The target is a DUF6924 domain-containing protein from Actinomycetes, possibly just one domain of it.

Target sequence: MPTTGLPETDLPPLLRTDFTDDAAWRALLDEIGDDRVTAIADPAHQGLSVPELVALVPGGSVHPVLVVADDRTFSSVGRSLLLVDVVEEPGRTFRVAVPDALRSVVGNLEISNSSFDDYLDSDSFDHSGVYQLSDRHYQARAALQGHRPTAPVSVSAPIGMTRRGPSVPPDHPLPPR

Starting binder sequence: MSRRRRRRRRRRRRRRRLEEALNAAGADVEVISIGPDVLEVRYGGRVVRLDKSQFSEVDLEQFLRAIAEILEELR

Co-folded model of the target and the binder:
Amino acid sequence: MPTTGLPETDLPPLLRTDFTDDAAWRALLDEIGDDRVTAIADPAHQGLSVPELVALVPGGSVHPVLVVADDRTFSSVGRSLLLVDVVEEPGRTFRVAVPDALRSVVGNLEISNSSFDDYLDSDSFDHSGVYQLSDRHYQARAALQGHRPTAPVSVSAPIGMTRRGPSVPPDHPLPPR
Amino acid sequence: MSRRRRRRRRRRRRRRRLEEALNAAGADVEVISIGPDVLEVRYGGRVVRLDKSQFSEVDLEQFLRAIAEILEELR
């Protein structure tokens, strides 16, 4: 059997790994839309383990996360998706609610506004172990819709920095504030 | 390939992706670094350090719009 890696996609891949219910799959896609993930429904992915799915990720992938619709996605009362870390410590996972929590988590991971650790350490998991959006998220969303500009942390003098040399020196992480 | 070299490649890829997204939203920036609380960009020939900690868990489009609006106010 050929081992074919995932195609390059502009958005994080959503892999279907349970093929028992095509109507539930289509309903999932309708609910989440196509603006945060690119769906891949390859029957060769049926039943693959998390390590096997991680192995499908191309070495040059720009996405920090793999999204999986598995048997629990379709057999549980509420739909949830499995998110798989493919960058920081590949193979770590958590489940996320659909659609708003998925949209927030994927978007923030994509731009490094959050790390996988931020979600694993969160207290926003429900009784079934599924990550749900918190009241803090909805408060921040409302504040941004109200257009509330924030002051920058600092602004340096005119033309004092260049990126033509080494672009990312190995700086230490910022200490806690 | 070493763990350190792999980490640098990942950071460069993330910066490029955010830079492309911000420029598509009209910000016209070069992303210098992305930390958990601070986004550092070059804008209008200046280095600007933006506090992004309040944008945790917001939608990507709302984040990009907010950053572009903050930068526009610095003009």

All structures and effects described here come from a structure prediction model, and real binding may differ.

The first variant makes R13Y in the binder's first helix. The starting design cannot be placed reliably on the target, so Arg13 has no contacts to assign. The variant scores above it and becomes the parent. Tyr13 lies against target Val62 and His63 and hydrogen-bonds to the backbone of target Asp10. A ring tipped with a hydroxyl can do both jobs, which may help settle this arginine-rich helix.

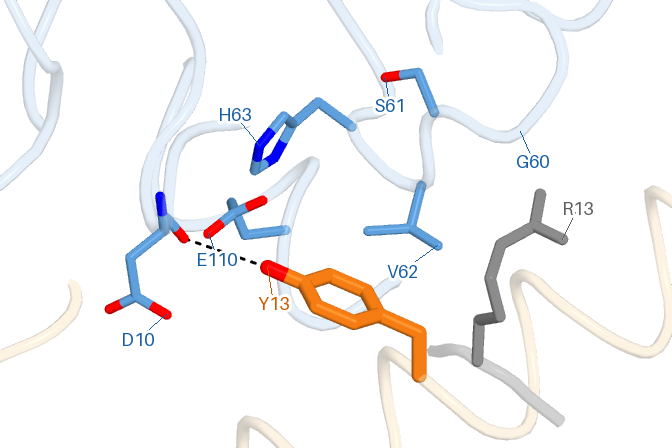
R13Y near target Asp10, Val62 and His63, with the old side chain in gray, the new one in orange and target residues in blue. Dashes in these pictures mark polar contacts in a single prediction; the text counts only contacts that most of the models share.

Next comes R10E/R17V/R75Y. In the first helix, Arg10 rests on target Val62 and Val87 and Arg17 forms a salt bridge with target Glu110, while the terminal Arg75 has no lasting contact. Predicted binding is essentially unchanged, and the parent stays. Glu10 keeps both valine contacts, Val17 only grazes target Ile111, and Tyr75 finds no steady partner. The salt bridge seems dispensable here, unless another edit offsets its loss.

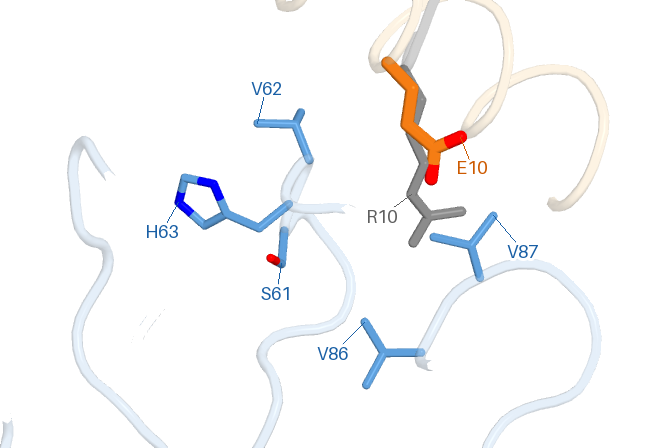
R10E beside target Val62 and Val87.

R46A shortens a residue in the binder's third strand that leans on target Val155. This variant scores level with the parent and is not kept. Ala46 touches target Ala157 and Ile159 instead, and binder Gln54 gains a hydrogen bond to the backbone of target Thr150. A long, charged side chain appears unnecessary at this position.

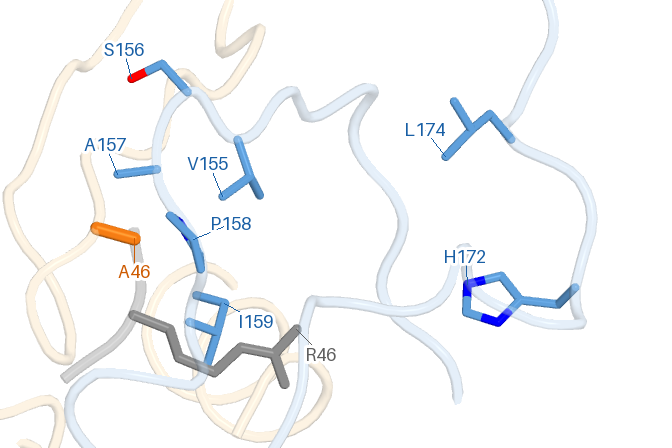
R46A with target Val155, Ala157 and Ile159.

Binder Lys52, in a loop, hydrogen-bonds to target Asn113. The edit K52R is predicted to impair binding, so lysine stays. The model no longer finds a dependable pose. Since the charge is preserved, arginine's broader tip may simply fit this site less well.

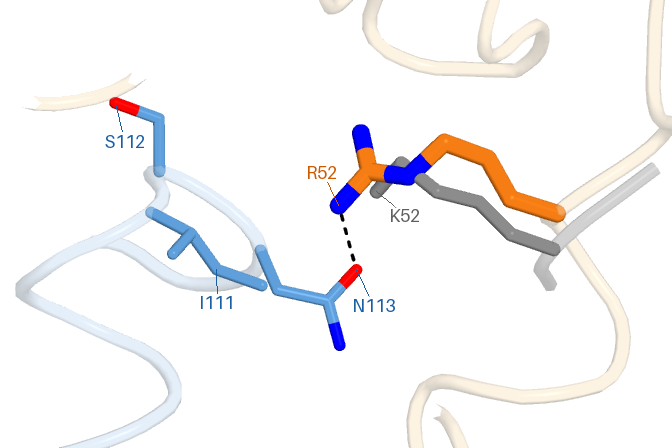
K52R next to target Ser112 and Asn113.

P36K replaces a loop proline that only brushes target Ser112. It is expected to enhance affinity and is carried forward. Lys36 forms a salt bridge with target Asp118, although binder Glu61 loses its bridge to target Arg103. The likely benefit is a flexible, positive side chain that reaches an acid proline cannot use.

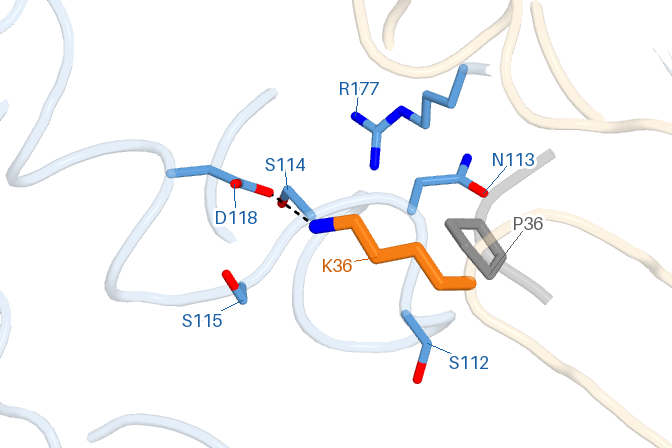
P36K near target Ser112 and Asp118.

K36I/D51E/I70L alters that lysine and two other contacts. Asp51, in the third strand, pairs backbones with target Pro152 and touches both it and target Pro175, and Ile70, in the second helix, sits on target Pro149. The variant is expected to be a much weaker binder and is dropped. It has no reliable pose. Isoleucine cannot make the salt bridge at position 36, but any of the edits could be responsible.

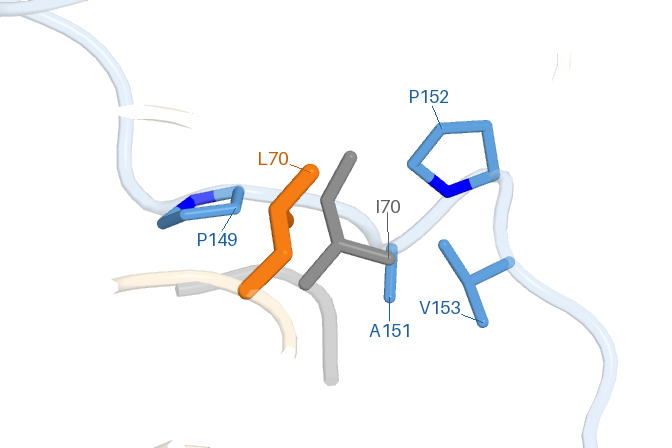
I70L with target Pro149, Ala151 and Pro152.

D59E lengthens an acidic loop residue that lies against target Ser104. The edit is predicted to destabilize the complex, and the parent is retained. Glu59 moves onto target His137, while binder Val58 loses contact with target Ala140. In this parent, the extra length seems to disturb the loop without earning a salt bridge.

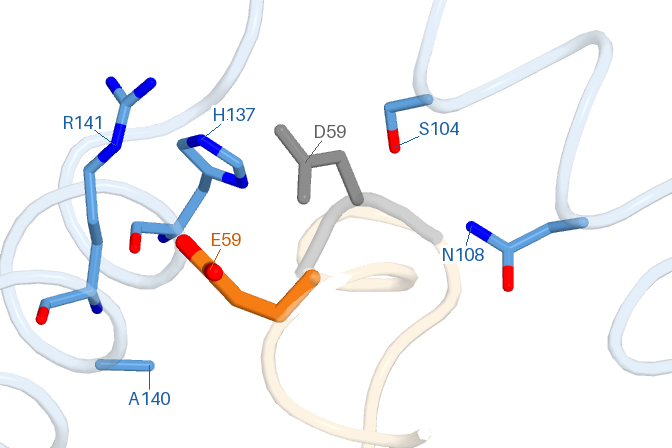
D59E among target Ser104, His137 and Ala140.

In the second helix, L60A trims a leucine that touches target Arg36, Gly107 and Ile111. The variant scores far above the parent and replaces it. Ala60 nestles against target Gly107, Asn108 and Ile111, and the binder shifts. Binder Tyr13 and Arg14 gain hydrogen bonds to the backbones of target Val62 and Ser112, respectively. Among the losses are the binder's Lys36 salt bridge and its Lys52 bond to the target Ser112 backbone. Leucine probably held the two proteins apart: a glycine in a target helix leaves a shallow surface that a methyl group can approach closely.

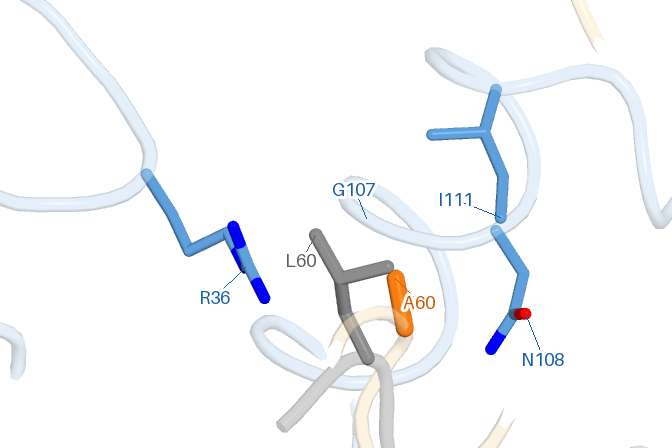
L60A facing target Gly107, Asn108 and Ile111.

Further along that helix, A66I enlarges an alanine resting on target Pro149. It is expected to reduce affinity and is set aside. Ile66 contacts target Leu144 and the pose moves. Binder Arg17 gains a bond to the target Val62 backbone, but binder Val48 and Leu50 lose their packing on target Ala151, Val153 and Val155. The branched side chain may act as a wedge that lifts the binder's strand.

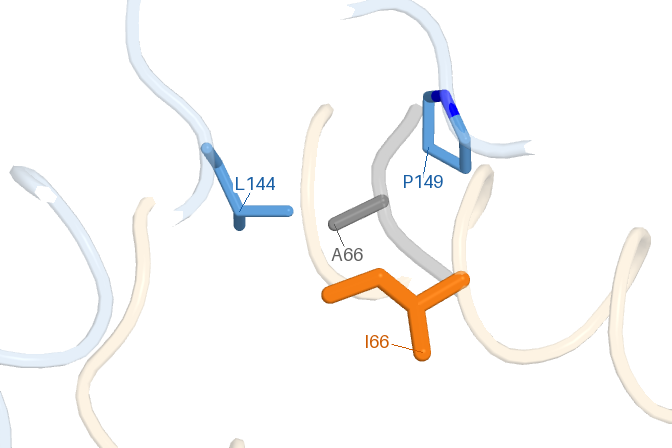
A66I with target Leu144 and Pro149.

The variant L50I/E57G/D59E edits the third strand and the following loop. Leu50 touches target Ala151 and Val153. Glu57 hydrogen-bonds to target Ser104, Ser134 and His137, and Asp59 now forms a salt bridge with target Arg36. The combination is predicted to improve binding and becomes the parent. Ile50 keeps the Val153 contact, the Gly57 backbone bonds to target Ser104 and Arg141, and Glu59 bridges to both target Arg36 and Arg103. Binder Gln54 and Phe55 settle on target Ala151, and binder Arg17 bonds to the target Val62 backbone, though binder Phe63 leaves target Ile111. D59E alone scored below an earlier parent, so its effect may depend on the shifted pose or on a more pliable, glycine-containing loop. No single edit can be credited.

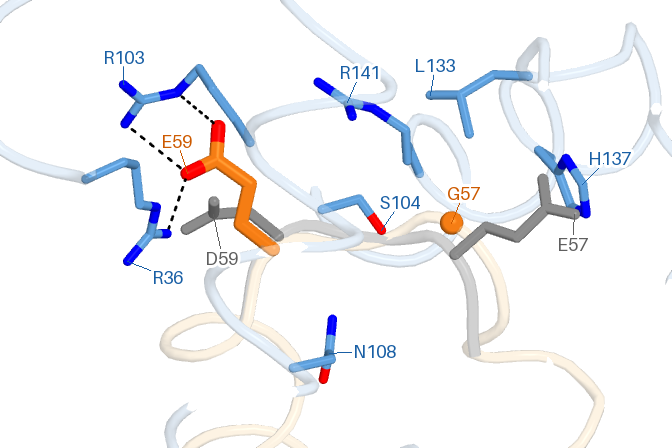
E57G/D59E with target Arg36, Arg103, Ser104 and Arg141.

K36R revisits binder Lys36, which now lies against target Asp118 without a salt bridge. Expected affinity hardly moves, and lysine is kept. Arg36 in the binder makes the same contact, while binder Arg17 loses its bond to the target Val62 backbone. Either long, basic residue seems to suit this acidic neighborhood.

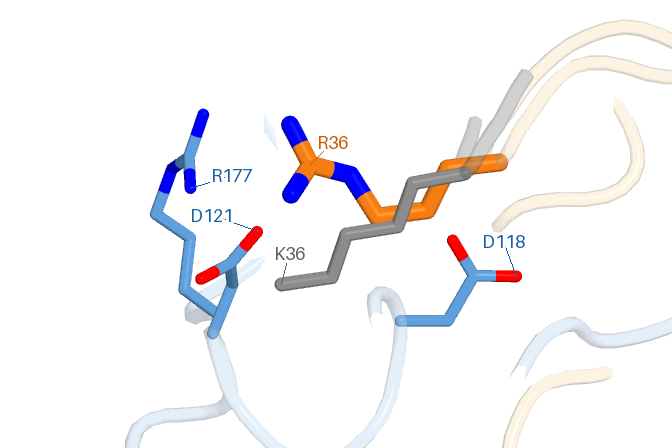
K36R near target Asp118 and Asp121.

In the third strand, Val48 rests on target Val155. V48Y scores about the same as the parent, which stays. Tyr48 spans target Val153 and Val155, so there is apparently room for a ring, but broader contact brings no clear predicted gain.

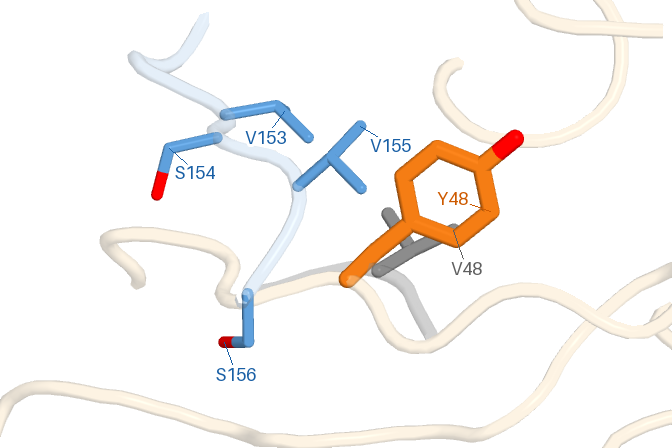
V48Y over target Val153 and Val155.

F63L changes a second-helix residue that lies against target Asn113. It is predicted to destabilize the complex severely and is discarded. No convincing pose remains. The large, flat phenyl ring may both cover Asn113 and support the binder's own core in a way that leucine cannot.

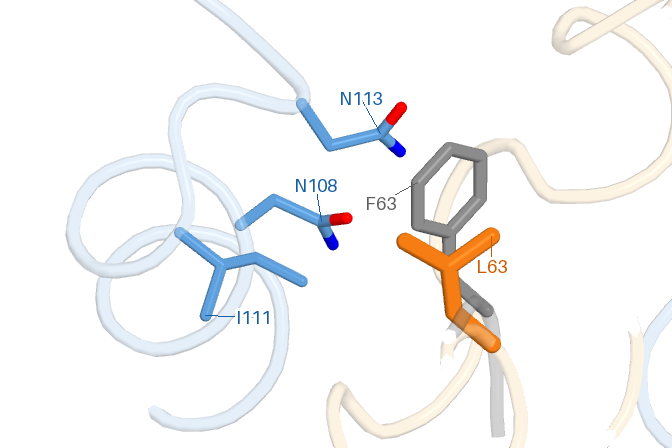
F63L with target Asn108, Ile111 and Asn113.

R49Q/K52E/E61D edits polar positions. Arg49, in the third strand, pairs backbones with target Ser154, Lys52 hydrogen-bonds to the side chain and backbone of target Asn113, and Glu61, in the second helix, bridges to target Arg36. The variant scores far below the parent and goes no further. Gln49 keeps the pairing and adds a bond to Ser154, and Asp61 keeps its bridge, but Glu52 scarcely reaches Asn113. Binder Arg10 and Arg14 gain bonds to the target backbone, while binder Lys36 leaves target Asp118. The lost Lys52 bonds are the likeliest cause, in keeping with K52R, although this variant does not isolate them.

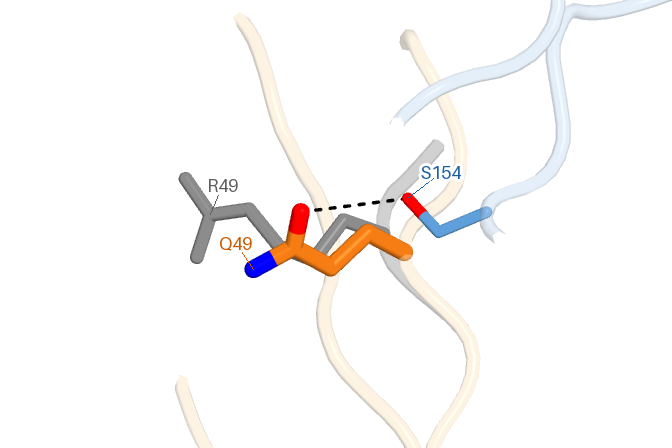
R49Q beside target Ser154.

In the first helix, Leu18 touches target Ile111 and Asn113 and makes a backbone hydrogen bond with Ile111. With L18I, the design is expected to be a far weaker binder, so leucine remains. Ile18 retains only the packing on Ile111, and the pose shifts. The binder's N-terminal end meets target Gly59 and Gly60, while binder Arg14 and Arg17 lose their backbone partners, target Ser112 and Val62. Branching next to the backbone probably keeps the helix from seating as before.

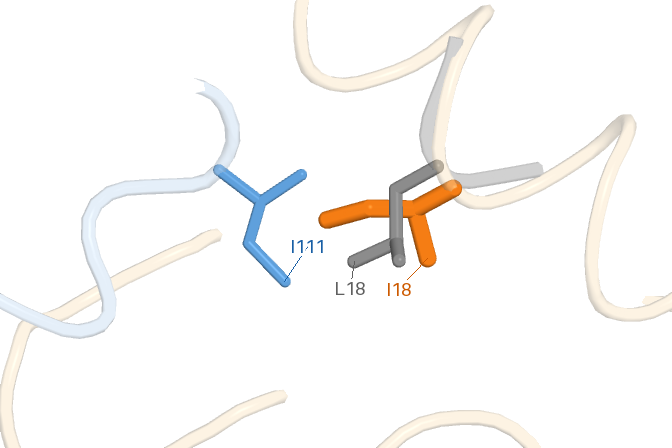
L18I at target Ile111, with the old binder laid onto the new pose.

A21L/F63H/I70Y spans both helices, where Ala21 touches target Ile111, Phe63 target Asn113, and Ile70 target Pro149. It is predicted to impair binding greatly and is not adopted. The model cannot place this binder with confidence. Extra bulk at 21 or 70 could crowd the interface, and histidine is smaller and more polar than phenylalanine, but their effects cannot be separated.

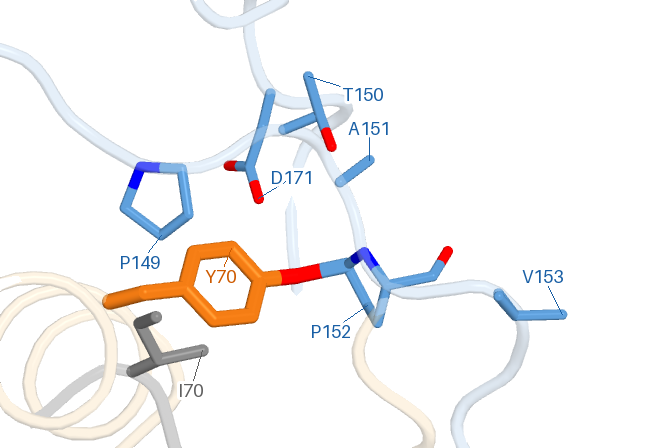
I70Y with target Pro149, Ala151 and Val153.

Q62E adds a charge to a second-helix residue that only skims target Leu144 and Gln145. The predicted stability of the complex is about the same, and the parent stands. Glu62 is just as peripheral, which probably explains the tolerance. Binder Arg17 trades its bond to the target Val62 backbone for contact with target Ser112.

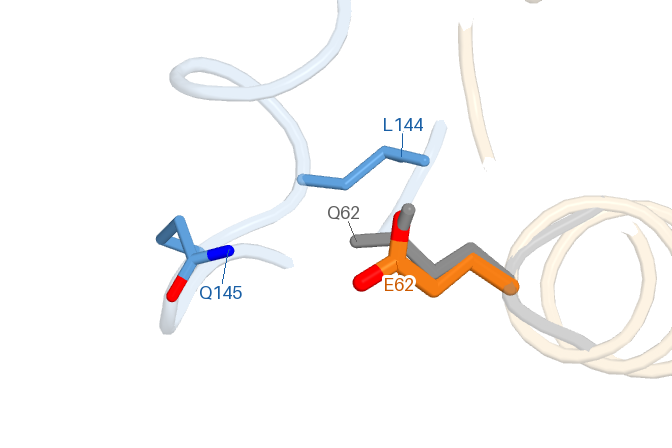
Q62E near target Leu144 and Gln145.

The best design carries R13Y/P36K/L50I/E57G/D59E/L60A. It scores far above the starting design, and its interface is predicted with confidence.

Final binder sequence: MSRRRRRRRRRRYRRRRLEEALNAAGADVEVISIGKDVLEVRYGGRVVRIDKSQFSGVEAEQFLRAIAEILEELR

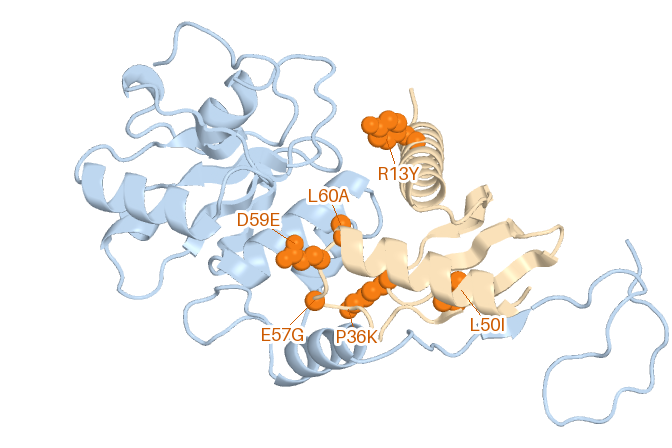
The final complex, with the target in pale blue, the binder in pale orange and the side chains that differ from the start as orange spheres.

The predictions favor a close fit around target Gly107, Asn108, Ile111 and Asn113. On the binder, this means a small alanine at 60, leucine at 18, phenylalanine at 63 and a hydrogen-bonding lysine at 52, with Ala21 and Leu64 also covering target Ile111. Binder Arg14 and Arg17 tie the first helix to the target backbone. Tyr13 helps establish a pose, though it has no steady contact in the final model.

The binder's third strand pairs backbones with target Pro152, Ser154 and Ser156, with hydrophobic residues at 48 and 50 covering target Val155 and Val153. Binder Phe55, Ala66 and Ile70 gather around target Pro149. In the binder's loop, the backbone of Gly57 and Val58 bonds to target Ser104. The favored design also sets acids at 59 and 61 against target Arg36, with Glu59 reaching target Arg103 too, and a basic residue at 36 near target Asp118.

Binder positions 46, 48 and 62 tolerate the edits tried. The predictions argue against bulk at 60 or 66, isoleucine at 18, and replacing Lys52 or Phe63, even with residues that look chemically similar.